# Thioredoxin and an antibody Fv: notes on a modelled interface

Target, bacterial thioredoxin: MSNAIKVTKSTFENEVLTQAQLTIVKFGAEWCGPCKKLDPIIDEIVKDNGDVKVCYVDIDHDGELAAEYGILSVPSTLFFKQGKVMSSIIGLVPKAKLQTAIDQYK
Starting binder, an antibody Fv with heavy-chain and light-chain variable domains: VH: EVKLEESGGGLVQPGGSMKLSCVASGITLSDYLLSWVRQSPEKGLEWVAEIRSKKKGYATHYAASVKGRFTISRDDSKSSVYLQMNNLRPEDTGIYYCTTYRPFFGPGIYWGQGTSLTVSS VL: DIVLTQSPASLAVSLGQRATISCRASESVTLKVNNALNWFQQRPGQPPKLLIYAASQLASGVPARFSGSGSGTDFSLNIHPMEEDDTAMYFCQQILKSPFTFGGGTKLEIK

A model of the two together, with the target as the first chain:
């Protein structure tokens, strides 16, 4: 897993929904190869974007949370602003694509 | 490589019975929702029945057009799914596919080659 | 059940040109920002093959000339440039809720 803050169904409201700042939530799993490849990219995003909160949900532990947010495939990266989902990026993507989405919603 | 192979189709008279089988390889079948989908020129692709994964308690659901006549079942130890079809009607004629779905495991959707069923006198 | 309506029912497109197929759902198939809408290609005598999942994500091995777009109730499949091998039936499918229903299909041919 990346350096992102791990969240669960029970902590999701406090860690994500009540946050005014841009909050990125990666949905992933331990068996997911592309998720593992995305982790170092997420770590770079965390280092390069000090005002952006970055969280992680393990869909094997919190599959109902993933279903609630319409996750169809892992990894999926959801962008939250002021408690609302603004967009998602499905799959492994280059850092630049994540950064473009961050810049759009800052 | 994931492979789904249906069998058991053929010609049957109205009111008759038939059992379809589908054997899967290359996946752990117990993780998957399994379905039968049929295809005819008149109706296109039509969902028929589903049976959920072991984790979801093997719950079953049926299209209204087949409820009470068809029974879906699975045997994960044989990597197989079945469709028992009773009181068959000409409207049940078509190609029957088994399909799989596993949430979050994208794309996670696989199809067999199909087996043909004809219900005719 | 969620009803999917495809248009047109039949479409003829010249080689190298763009083909566009529409799928309209009777209710939104978007949950939050994620679109539970797939596209399948079916060549004669073959089972359906997944082209697009999540409305816009290419399935493995699908060429980049296929693309999908849309959200909510309105979705499109685009093929550009049109090639000989693209002659097939095309179906949309929703997987938001069971039963996972299909559109009526669009027959695509070379003009």
């Amino acid at each position: 897993m990346s350096n992102a803050i791990k969240v669960t169904k029970s902590t999701f409201e406090n860690e994500v929904l009540t946050q005014a700042q841009l909050t990125i939530v990666k949905f992933g799993a331990e068996w997911c190869g592309p998720c593992k490849k995305l982790d170092p990219i997420i770590d770079e995003i965390v280092k390069d974007n000090g005002d952006v909160k970055v969280c992680y949900v393990d869909i094997d532990h919190d599959g109902e949370l993933a279903a609630e947010y319409g996750i169809l495939s892992v990894p999926s990266t959801l962008f939250f602003k002021q408690g609302k989902v603004m967009s998602s990026i499905i799959g492994l993507v280059p850092k630049a694509k994540l950064q473009t989405a961050i810049d759009q919603y800052k | 490589e994931v492979k789904l192979e249906e069998s058991g189709g053929g010609l049957v008279q109205p009111g008759g019975s038939m059992k379809l089988s589908c054997v899967a390889s290359g996946i752990t079948l117990s993780d998957y929702l399994l379905s039968w989908v049929r295809q005819s020129p008149e109706k296109g692709l039509e969902w028929v029945a589903e049976i959920r994964s072991k984790k979801k308690g093997y719950a079953t659901h049926y299209a209204a057009s087949v409820k009470g006549r068809f029974t879906i079942s699975r045997d994960d130890s044989k990597s197989s799914v079945y469709l028992q079809m009773n009181n068959l009607r000409p409207e049940d004629t078509g190609i029957y596919y088994c399909t799989t779905y596993r949430p979050f495991f994208g794309p996670g959707i696989y199809w067999g080659q199909g087996t043909s069923l004809t219900v005719s006198s | 059940d969620i009803v999917l309506t495809q248009s047109p029912a039949s479409l003829a497109v010249s080689l190298g040109q763009r083909a566009t197929i529409s799928c309209r759902a009777s209710e939104s198939v978007t949950l939050k920002v994620n679109n539970a809408l797939n596209w399948f290609q079916q060549r004669p005598g073959q089972p359906p093959k997944l082209l697009i999942y999540a409305a816009s994500q290419l399935a493995s091995g699908v060429p980049a000339r296929f693309s999908g777009s849309g959200s909510g109730t309105d979705f499109s499949l685009n093929i550009h440039p049109m090639e000989e091998d693209d002659t097939a039936m095309y179906f949309c499918q929703q997987i938001l809720k069971s039963p996972f229903t299909f559109g009526g299909g669009t027959k695509l041919e070379i003009k």

## The site

Everything here, poses and outcomes alike, is a structure prediction model's opinion of the interface; nothing was measured at the bench. Residues are numbered sequentially along each chain as shown.

Thioredoxin is a small redox protein, and target Trp31 sits right beside its active-site cysteines. The modelled site combines that tryptophan with a helix carrying Gly63, Ala66, Ala67, Glu68 and Tyr69, a loop running from Gly70 to Val74, and strand residues including Ser76, Val85, Ser87, Ser88 and Ile90. Much of it is small or greasy, with serines and exposed backbone offering hydrogen bonds.

The starting binder reaches it with two loops. In CDR-H3, heavy-chain Phe104 lies against Ile59, Gly63, Ala66, Ala67 and Ile71 of the target, while heavy-chain Phe105 meets Trp31. In CDR-L1, light-chain Leu31, Lys32, Val33 and Asn34 cover the stretch from Glu68 to Gly70 and the strands around Ser88. Light-chain Gln57, in CDR-L2, rests on Ile90. Each mutant below is compared with the incumbent, the best design up to that point.

## The middle of CDR-L1

Mutant: light-chain N34Q; classification: predicted affinity-enhancing. Asn34 hydrogen-bonds through its side chain to the backbone of target Tyr69 and Gly70, and also to Ser88. Gln34 turns to other partners: the backbone of Leu72, plus Ser76 and Ser88, with new packing against Leu72, Ser88 and Ile90. Nearby, heavy-chain Gly106 gains backbone hydrogen bonds to Leu72 and Ser73, and light-chain Ala54 now meets Leu72, although light-chain Leu31 loses Glu68. A plausible reason is that the longer side chain keeps the amide while reaching more of the site. This mutant becomes the incumbent.

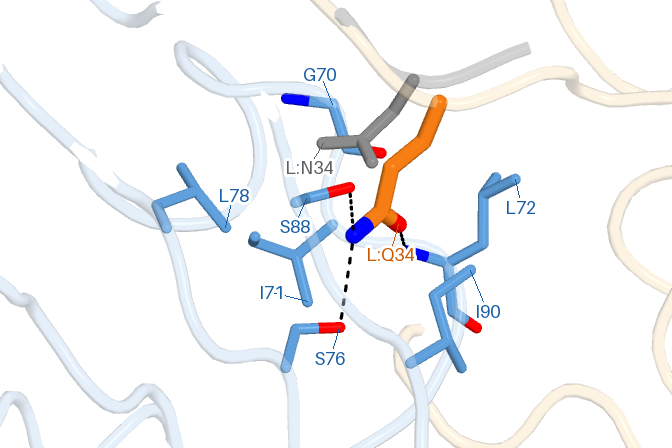
Close-up of light-chain N34Q, with the old side chain in gray, the new one in orange and target residues Gly70, Ile71, Leu72, Ser76, Leu78, Ser88 and Ile90 in blue. Dashes in these pictures mark polar contacts in a single prediction; a bond that most other predictions lack is treated as absent in the text.

Light-chain Q34D, when placed in the incumbent, is predicted to shift binding to the target strongly in the unfavorable direction. Gln34 holds the Leu72 backbone, Ser76 and Ser88, and packs on Leu72, Ser88 and Ile90. For Asp34 the model settles on no reliable placement, so there are no new contacts to read. Asp is shorter and negatively charged, and either property may cost it the role that the neutral amide fills. The incumbent keeps Gln34.

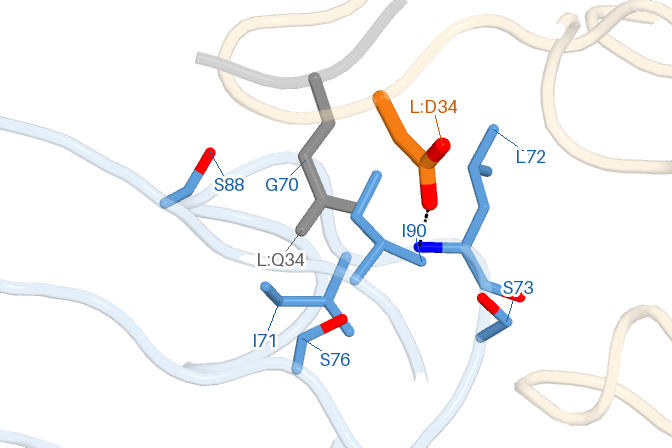
Close-up of light-chain Q34D, with target residues Gly70, Ile71, Leu72, Ser73, Ser76, Ser88 and Ile90.

## CDR-H3 and the next residue of CDR-L1

With heavy-chain P107K, this binder is predicted to grip the target about the same. Pro107 lies late in CDR-H3 and has only a marginal contact with target Ser73. Lys107 keeps no lasting contact at all, and the neighboring Gly106 loses its backbone hydrogen bond with Leu72. The small effect probably reflects how little the side chain does here in either form. The edit is not carried forward.

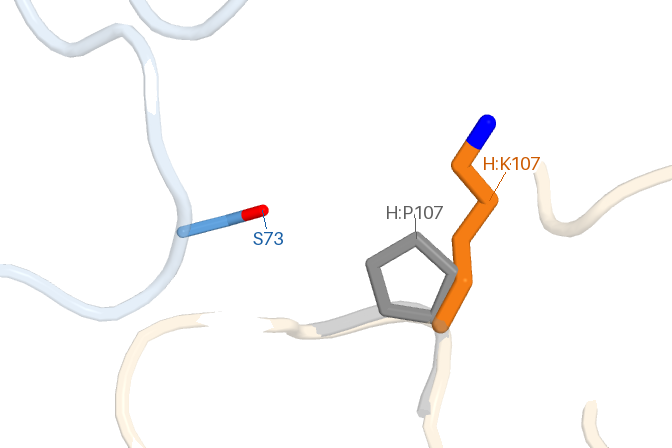
Close-up of heavy-chain P107K, with target residue Ser73.

Let's talk about light-chain N35D. It is predicted to leave binding to the target unchanged. Asn35 follows Gln34 in CDR-L1, yet it makes only a glancing contact with target Leu72, and Asp35 does the same. The edit adds a negative charge, but at a position with so slight a contact that charge seems to matter little. The incumbent stays as it is.

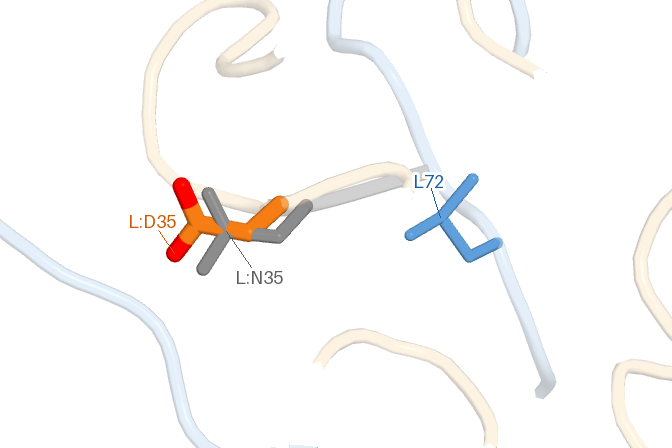
Close-up of light-chain N35D, with target residue Leu72.

After heavy-chain F104W, the binder is predicted to hold on to the target far more loosely than the incumbent does. Phe104 is the CDR-H3 residue set against Ile59, Gly63, Ala66, Ala67 and Ile71. Trp104 keeps most of that packing but loses Ala67. It gains a side-chain hydrogen bond to the backbone of Ile71 and a backbone pairing with Leu72, while keeping the one with Val74. Around it, heavy-chain Arg102 leaves Trp31 and Gly106 drops its bond with Leu72. Perhaps the larger ring system crowds a space that suits phenylalanine. Phe104 remains in the incumbent.

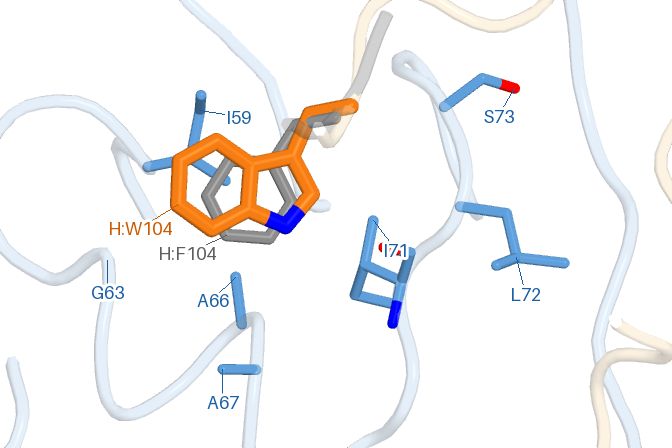
Close-up of heavy-chain F104W, with target residues Ile59, Gly63, Ala66, Ala67, Ile71, Leu72 and Ser73.

Mutant: heavy-chain P103E; classification: predicted affinity-enhancing. Pro103, just before Phe104, has no lasting contact with the target. Glu103 manages only a light touch on Ala67, while light-chain Gln34 picks up packing against Ile71. These are small changes, and they do not really account for the gain; the cause stays open. This mutant becomes the incumbent, now carrying both Gln34 in the light chain and Glu103 in the heavy chain.

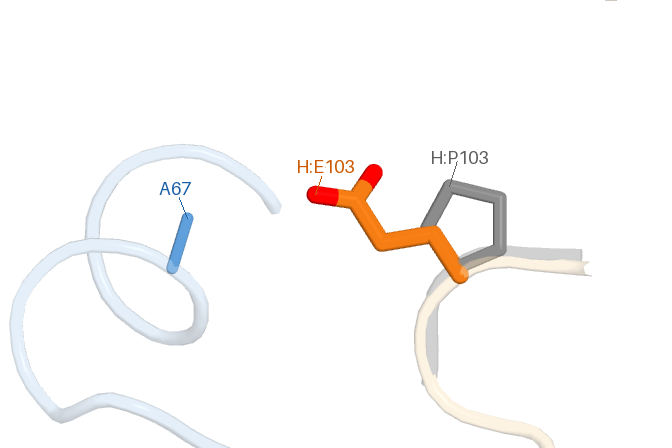
Close-up of heavy-chain P103E, with target residue Ala67.

## The light-chain flank

Light-chain Q57F, when placed in the incumbent, is predicted to shift binding to the target strongly in the unfavorable direction. Gln57 sits in CDR-L2 and packs on target Ile90; Phe57 packs there too. The differences lie elsewhere: heavy-chain Phe104 loses Ala67, heavy-chain Gly106 loses its bond with Leu72, and light-chain Val33 loses Ser87, against a single gain of light-chain Lys32 on Glu68. The bulkier aromatic ring may disturb its surroundings more than it adds at Ile90. Gln57 is kept.

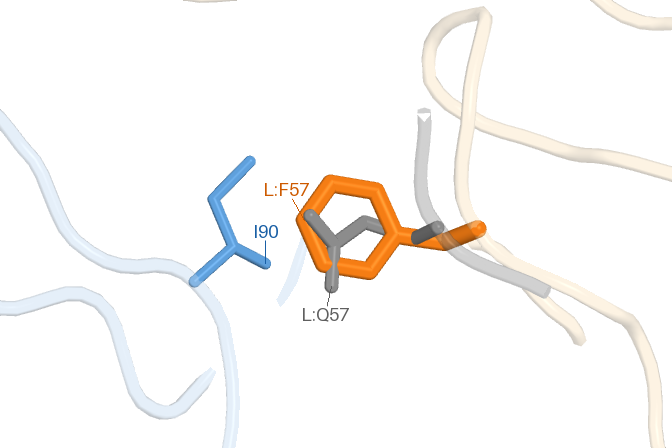
Close-up of light-chain Q57F, with target residue Ile90.

With light-chain L31M, this binder is predicted to grip the target about the same. Leu31 lies toward the start of the CDR-L1 contact stretch and packs on target Gly70. Met31 makes the same contact, and nothing else changes. Both side chains are hydrophobic and similar in size, which fits the lack of effect. The incumbent keeps Leu31.

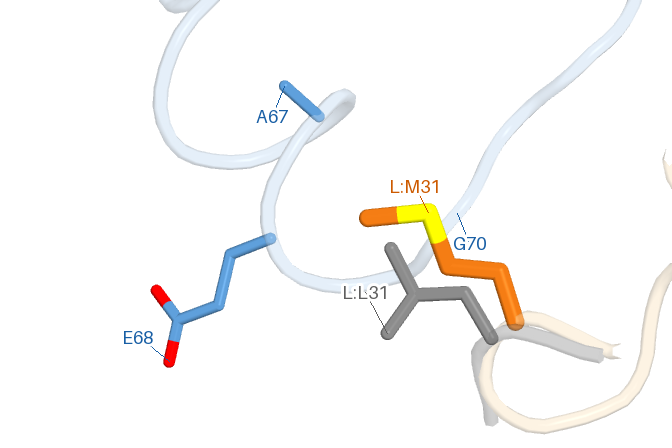
Close-up of light-chain L31M, with target residues Ala67, Glu68 and Gly70.

Let's talk about light-chain Q34R. It is predicted to hurt binding to the target badly. In the incumbent, Gln34 packs on Ile71, Leu72, Ser88 and Ile90, and its side chain hydrogen-bonds to the Leu72 backbone, Ser76 and Ser88. Arg34 has no dependable modelled placement, so its contacts cannot be compared. Arginine is longer and positively charged, and probably cannot take over the neutral amide's place. As with Asp34, the edit is dropped.

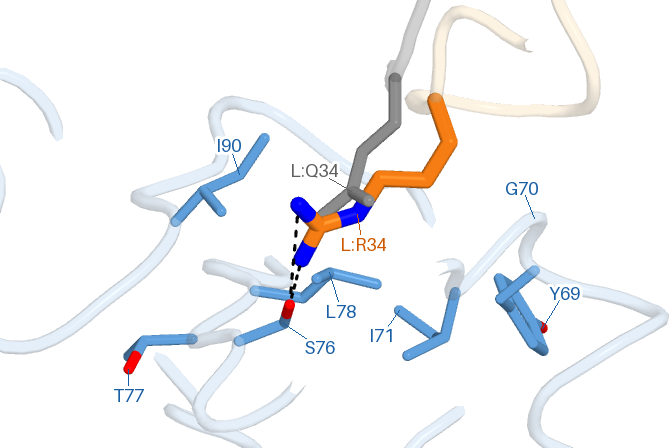
Close-up of light-chain Q34R, with target residues Tyr69, Gly70, Ile71, Ser76, Thr77, Leu78 and Ile90.

After light-chain Y53K, the binder is predicted to hold on to the target far more loosely than the incumbent does. Tyr53 is a framework residue next to CDR-L2 and packs on target Ser73, as does Lys53. The heavy chain rearranges, however. Arg102 gains a salt bridge with Asp60 and Phe105 gains Ile59 and Val74, while Phe104 loses Ile59, Ala66 and Ile71. The edit trades an aromatic ring for a flexible charge, and the new salt bridge does not appear to make up for what Phe104 gives away. Tyr53 stays.

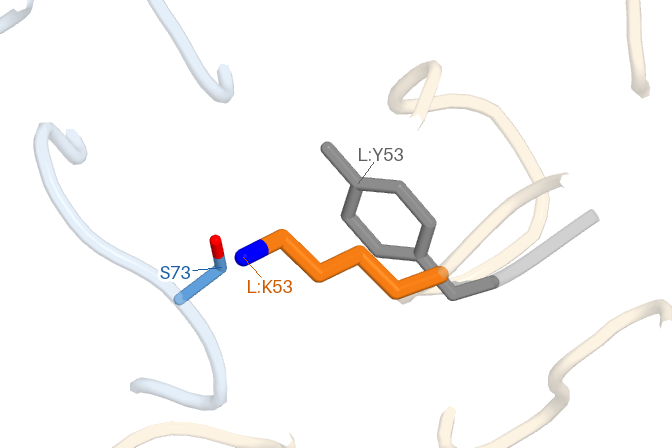
Close-up of light-chain Y53K, with target residue Ser73.

## Heavy-chain 104 and light-chain 34

Mutant: heavy-chain F104G; classification: predicted strongly affinity-reducing. Phe104 packs on Ile59, Gly63, Ala66, Ala67 and Ile71, and its backbone pairs with Val74. Gly104 has no side chain to offer those residues, and the model gives it no trustworthy pose. Losing the aromatic group is the likely reason. The incumbent is unchanged.

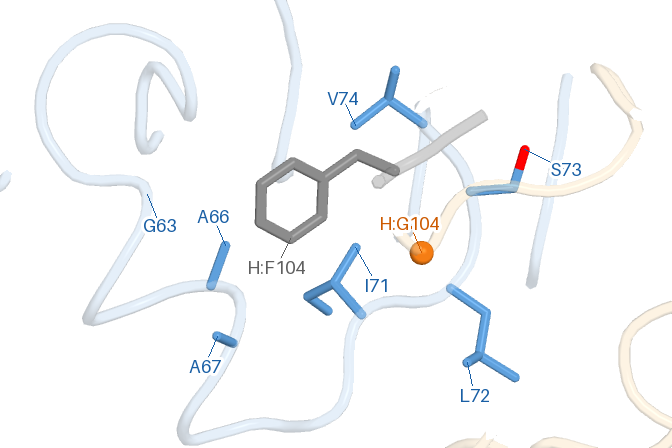
Close-up of heavy-chain F104G, with the variant laid onto the earlier design's pose and target residues Gly63, Ala66, Ala67, Ile71, Leu72, Ser73 and Val74.

Light-chain Q34N, when placed in the incumbent, is predicted to shift binding to the target strongly in the unfavorable direction. This restores the starting residue, now alongside heavy-chain Glu103. Asn34 hydrogen-bonds to the backbone of Gly70 and packs on Gly70 and Leu72, giving up Gln34's links to the Leu72 backbone, Ser76 and Ser88 and its packing on Ile71, Ser88 and Ile90. Light-chain Val33 also loses Val85 and Ser87, and heavy-chain Gly106 loses Leu72; light-chain Lys32 gains a hydrogen bond to the backbone of Glu68. The shorter amide probably falls short of the contacts that glutamine makes. Gln34 stays.

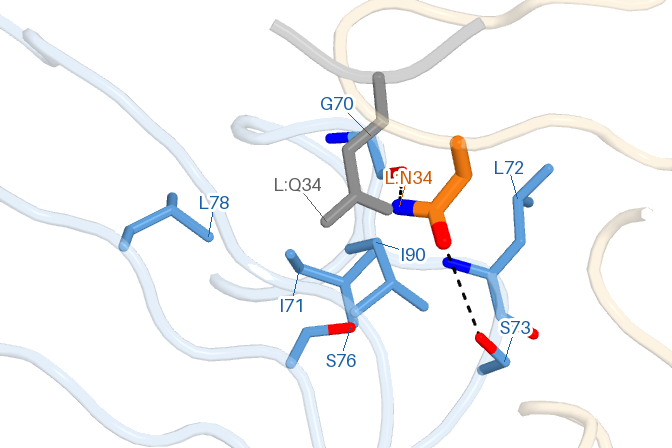
Close-up of light-chain Q34N, with target residues Gly70, Ile71, Leu72, Ser73, Ser76, Leu78 and Ile90.

With heavy-chain N104, made by the edit F104N, this binder is predicted to grip the target much worse. Phe104's broad contact with the helix and with Ile59 and Ile71 has no readable replacement, since Asn104 gets no convincing pose. A small polar side chain is likely a poor substitute for an aromatic ring among such hydrophobic neighbors. Phe104 is retained.

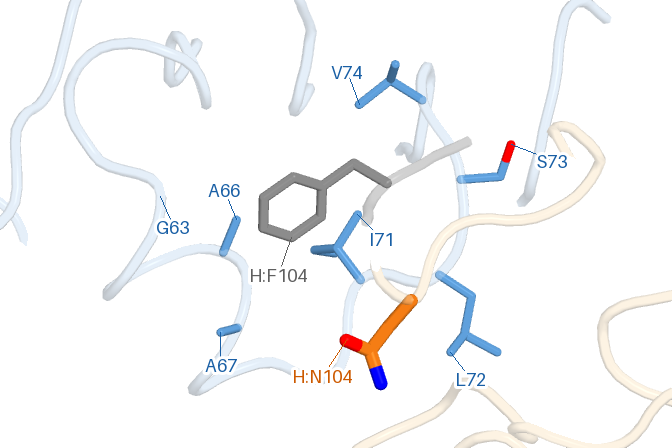
Close-up of heavy-chain F104N, with the variant laid onto the earlier design's pose and target residues Gly63, Ala66, Ala67, Ile71, Leu72, Ser73 and Val74.

## Light-chain position 33

Let's talk about light-chain V33L. It is predicted to hurt binding to the target badly. Val33, beside Gln34 in CDR-L1, packs on target Val85, Ser87 and Ser88. Leu33 keeps the two serines but loses Val85. Light-chain Leu31 gains Leu72 and Lys32 gains Gly70, yet light-chain Ala36 and Ala54 and heavy-chain Gly106 all lose their contacts with Leu72. Leucine is just as greasy but larger, so size may be the difficulty. Val33 is kept.

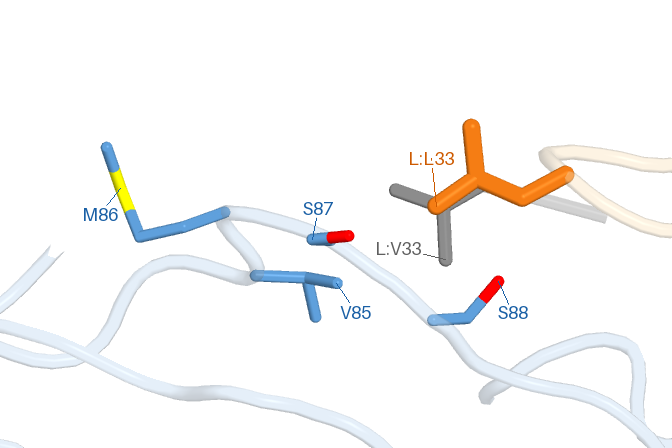
Close-up of light-chain V33L, with target residues Val85, Met86, Ser87 and Ser88.

After light-chain V33Q, the binder is predicted to hold on to the target far more loosely than the incumbent does. Val33's packing on Val85, Ser87 and Ser88 disappears, and Gln33 only grazes Ile90. The whole pose shifts. Heavy-chain Phe104 leaves Gly63 and Ala67 and loses its backbone bond with Val74, while gaining Leu72; Phe105 pairs with the Leu72 backbone, and Arg102 forms a salt bridge with Asp60. A longer, polar side chain seems unsuited to valine's place. The incumbent stands.

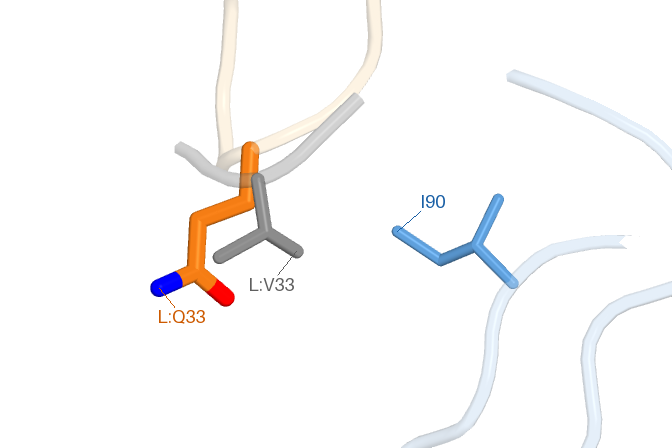
Close-up of light-chain V33Q, with the old binder laid onto the new pose and target residue Ile90.

Mutant: light-chain V33H; classification: predicted strongly affinity-reducing. His33 receives no reliable pose, so only the loss of Val33's packing on Val85, Ser87 and Ser88 can be discussed. Histidine is bulkier and more polar than valine, which may explain the poor fit. The edit is not carried forward.

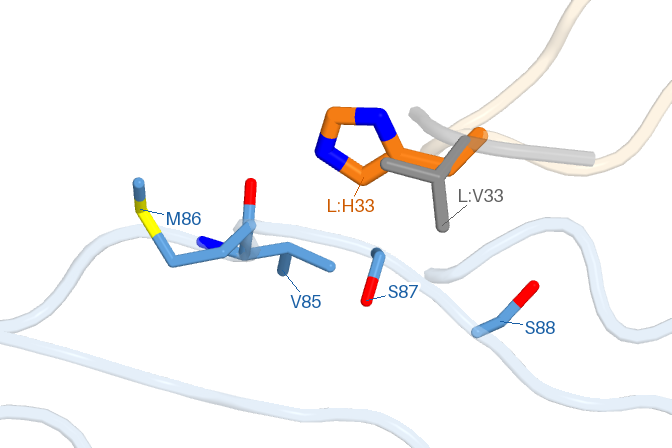
Close-up of light-chain V33H, with the variant laid onto the earlier design's pose and target residues Val85, Met86, Ser87 and Ser88.

Light-chain V33S, when placed in the incumbent, is predicted to shift binding to the target strongly in the unfavorable direction. Ser33 is smaller than valine and polar, and it barely reaches Ile90. The pose moves much as it does with Gln33: Phe104 gives up Gly63, Ala67 and the Val74 backbone bond for Leu72, Phe105 pairs with Leu72, and Arg102 bridges to Asp60. Loss of the compact hydrophobic group is the likely cause. Val33 remains.

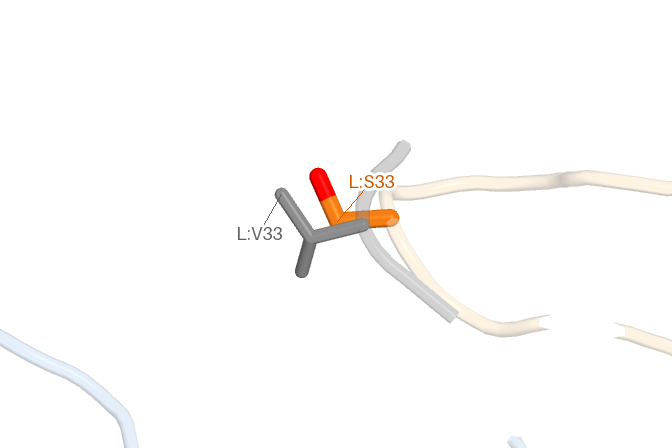
Close-up of light-chain V33S, with the old binder laid onto the new pose and no target residue close enough to be drawn.

## The final design and what this target wants

The overall best is the incumbent with light-chain N34Q and heavy-chain P103E, predicted to bind far better than the starting design.

Final design: VH: EVKLEESGGGLVQPGGSMKLSCVASGITLSDYLLSWVRQSPEKGLEWVAEIRSKKKGYATHYAASVKGRFTISRDDSKSSVYLQMNNLRPEDTGIYYCTTYREFFGPGIYWGQGTSLTVSS VL: DIVLTQSPASLAVSLGQRATISCRASESVTLKVQNALNWFQQRPGQPPKLLIYAASQLASGVPARFSGSGSGTDFSLNIHPMEEDDTAMYFCQQILKSPFTFGGGTKLEIK

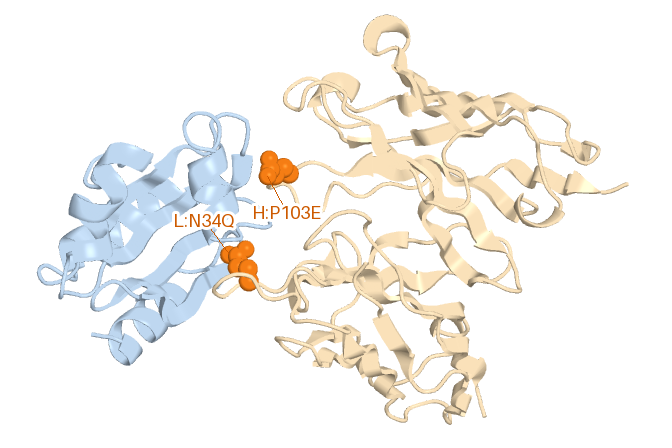
The whole final complex, with the target in pale blue, the binder in pale orange and the side chains that differ from the start shown as orange spheres.

The predictions favor a binder that carries this interface on three positions. Heavy-chain 104 wants phenylalanine, set against Ile59, Ile71 and the small helix residues of the target; tryptophan, glycine and asparagine all fare far worse. Light-chain 34 wants glutamine, a neutral amide long enough to serve the Leu72 backbone, Ser76 and Ser88 together; asparagine is too short by this reading, and aspartate and arginine bring charge. Light-chain 33 wants valine, compact and hydrophobic, against Val85, Ser87 and Ser88; leucine, glutamine, histidine and serine all do badly.

Two supporting positions look sensitive, each on the evidence of a single edit: light-chain Tyr53 is better not changed to lysine, nor light-chain Gln57 to phenylalanine. Heavy-chain 107 and light-chain 35 tolerate the one change tried at each, and light-chain 31 accepts methionine as readily as leucine. Glutamate at heavy-chain 103 is favored over proline, though its contacts do not say why.

The things to avoid, as far as the model can tell, are charge at light-chain 34, polar or larger side chains at light-chain 33, and any trade that buys a salt bridge to Asp60 by loosening Phe104. In all three mutants where that salt bridge appears, Phe104 loses contacts and predicted binding falls sharply.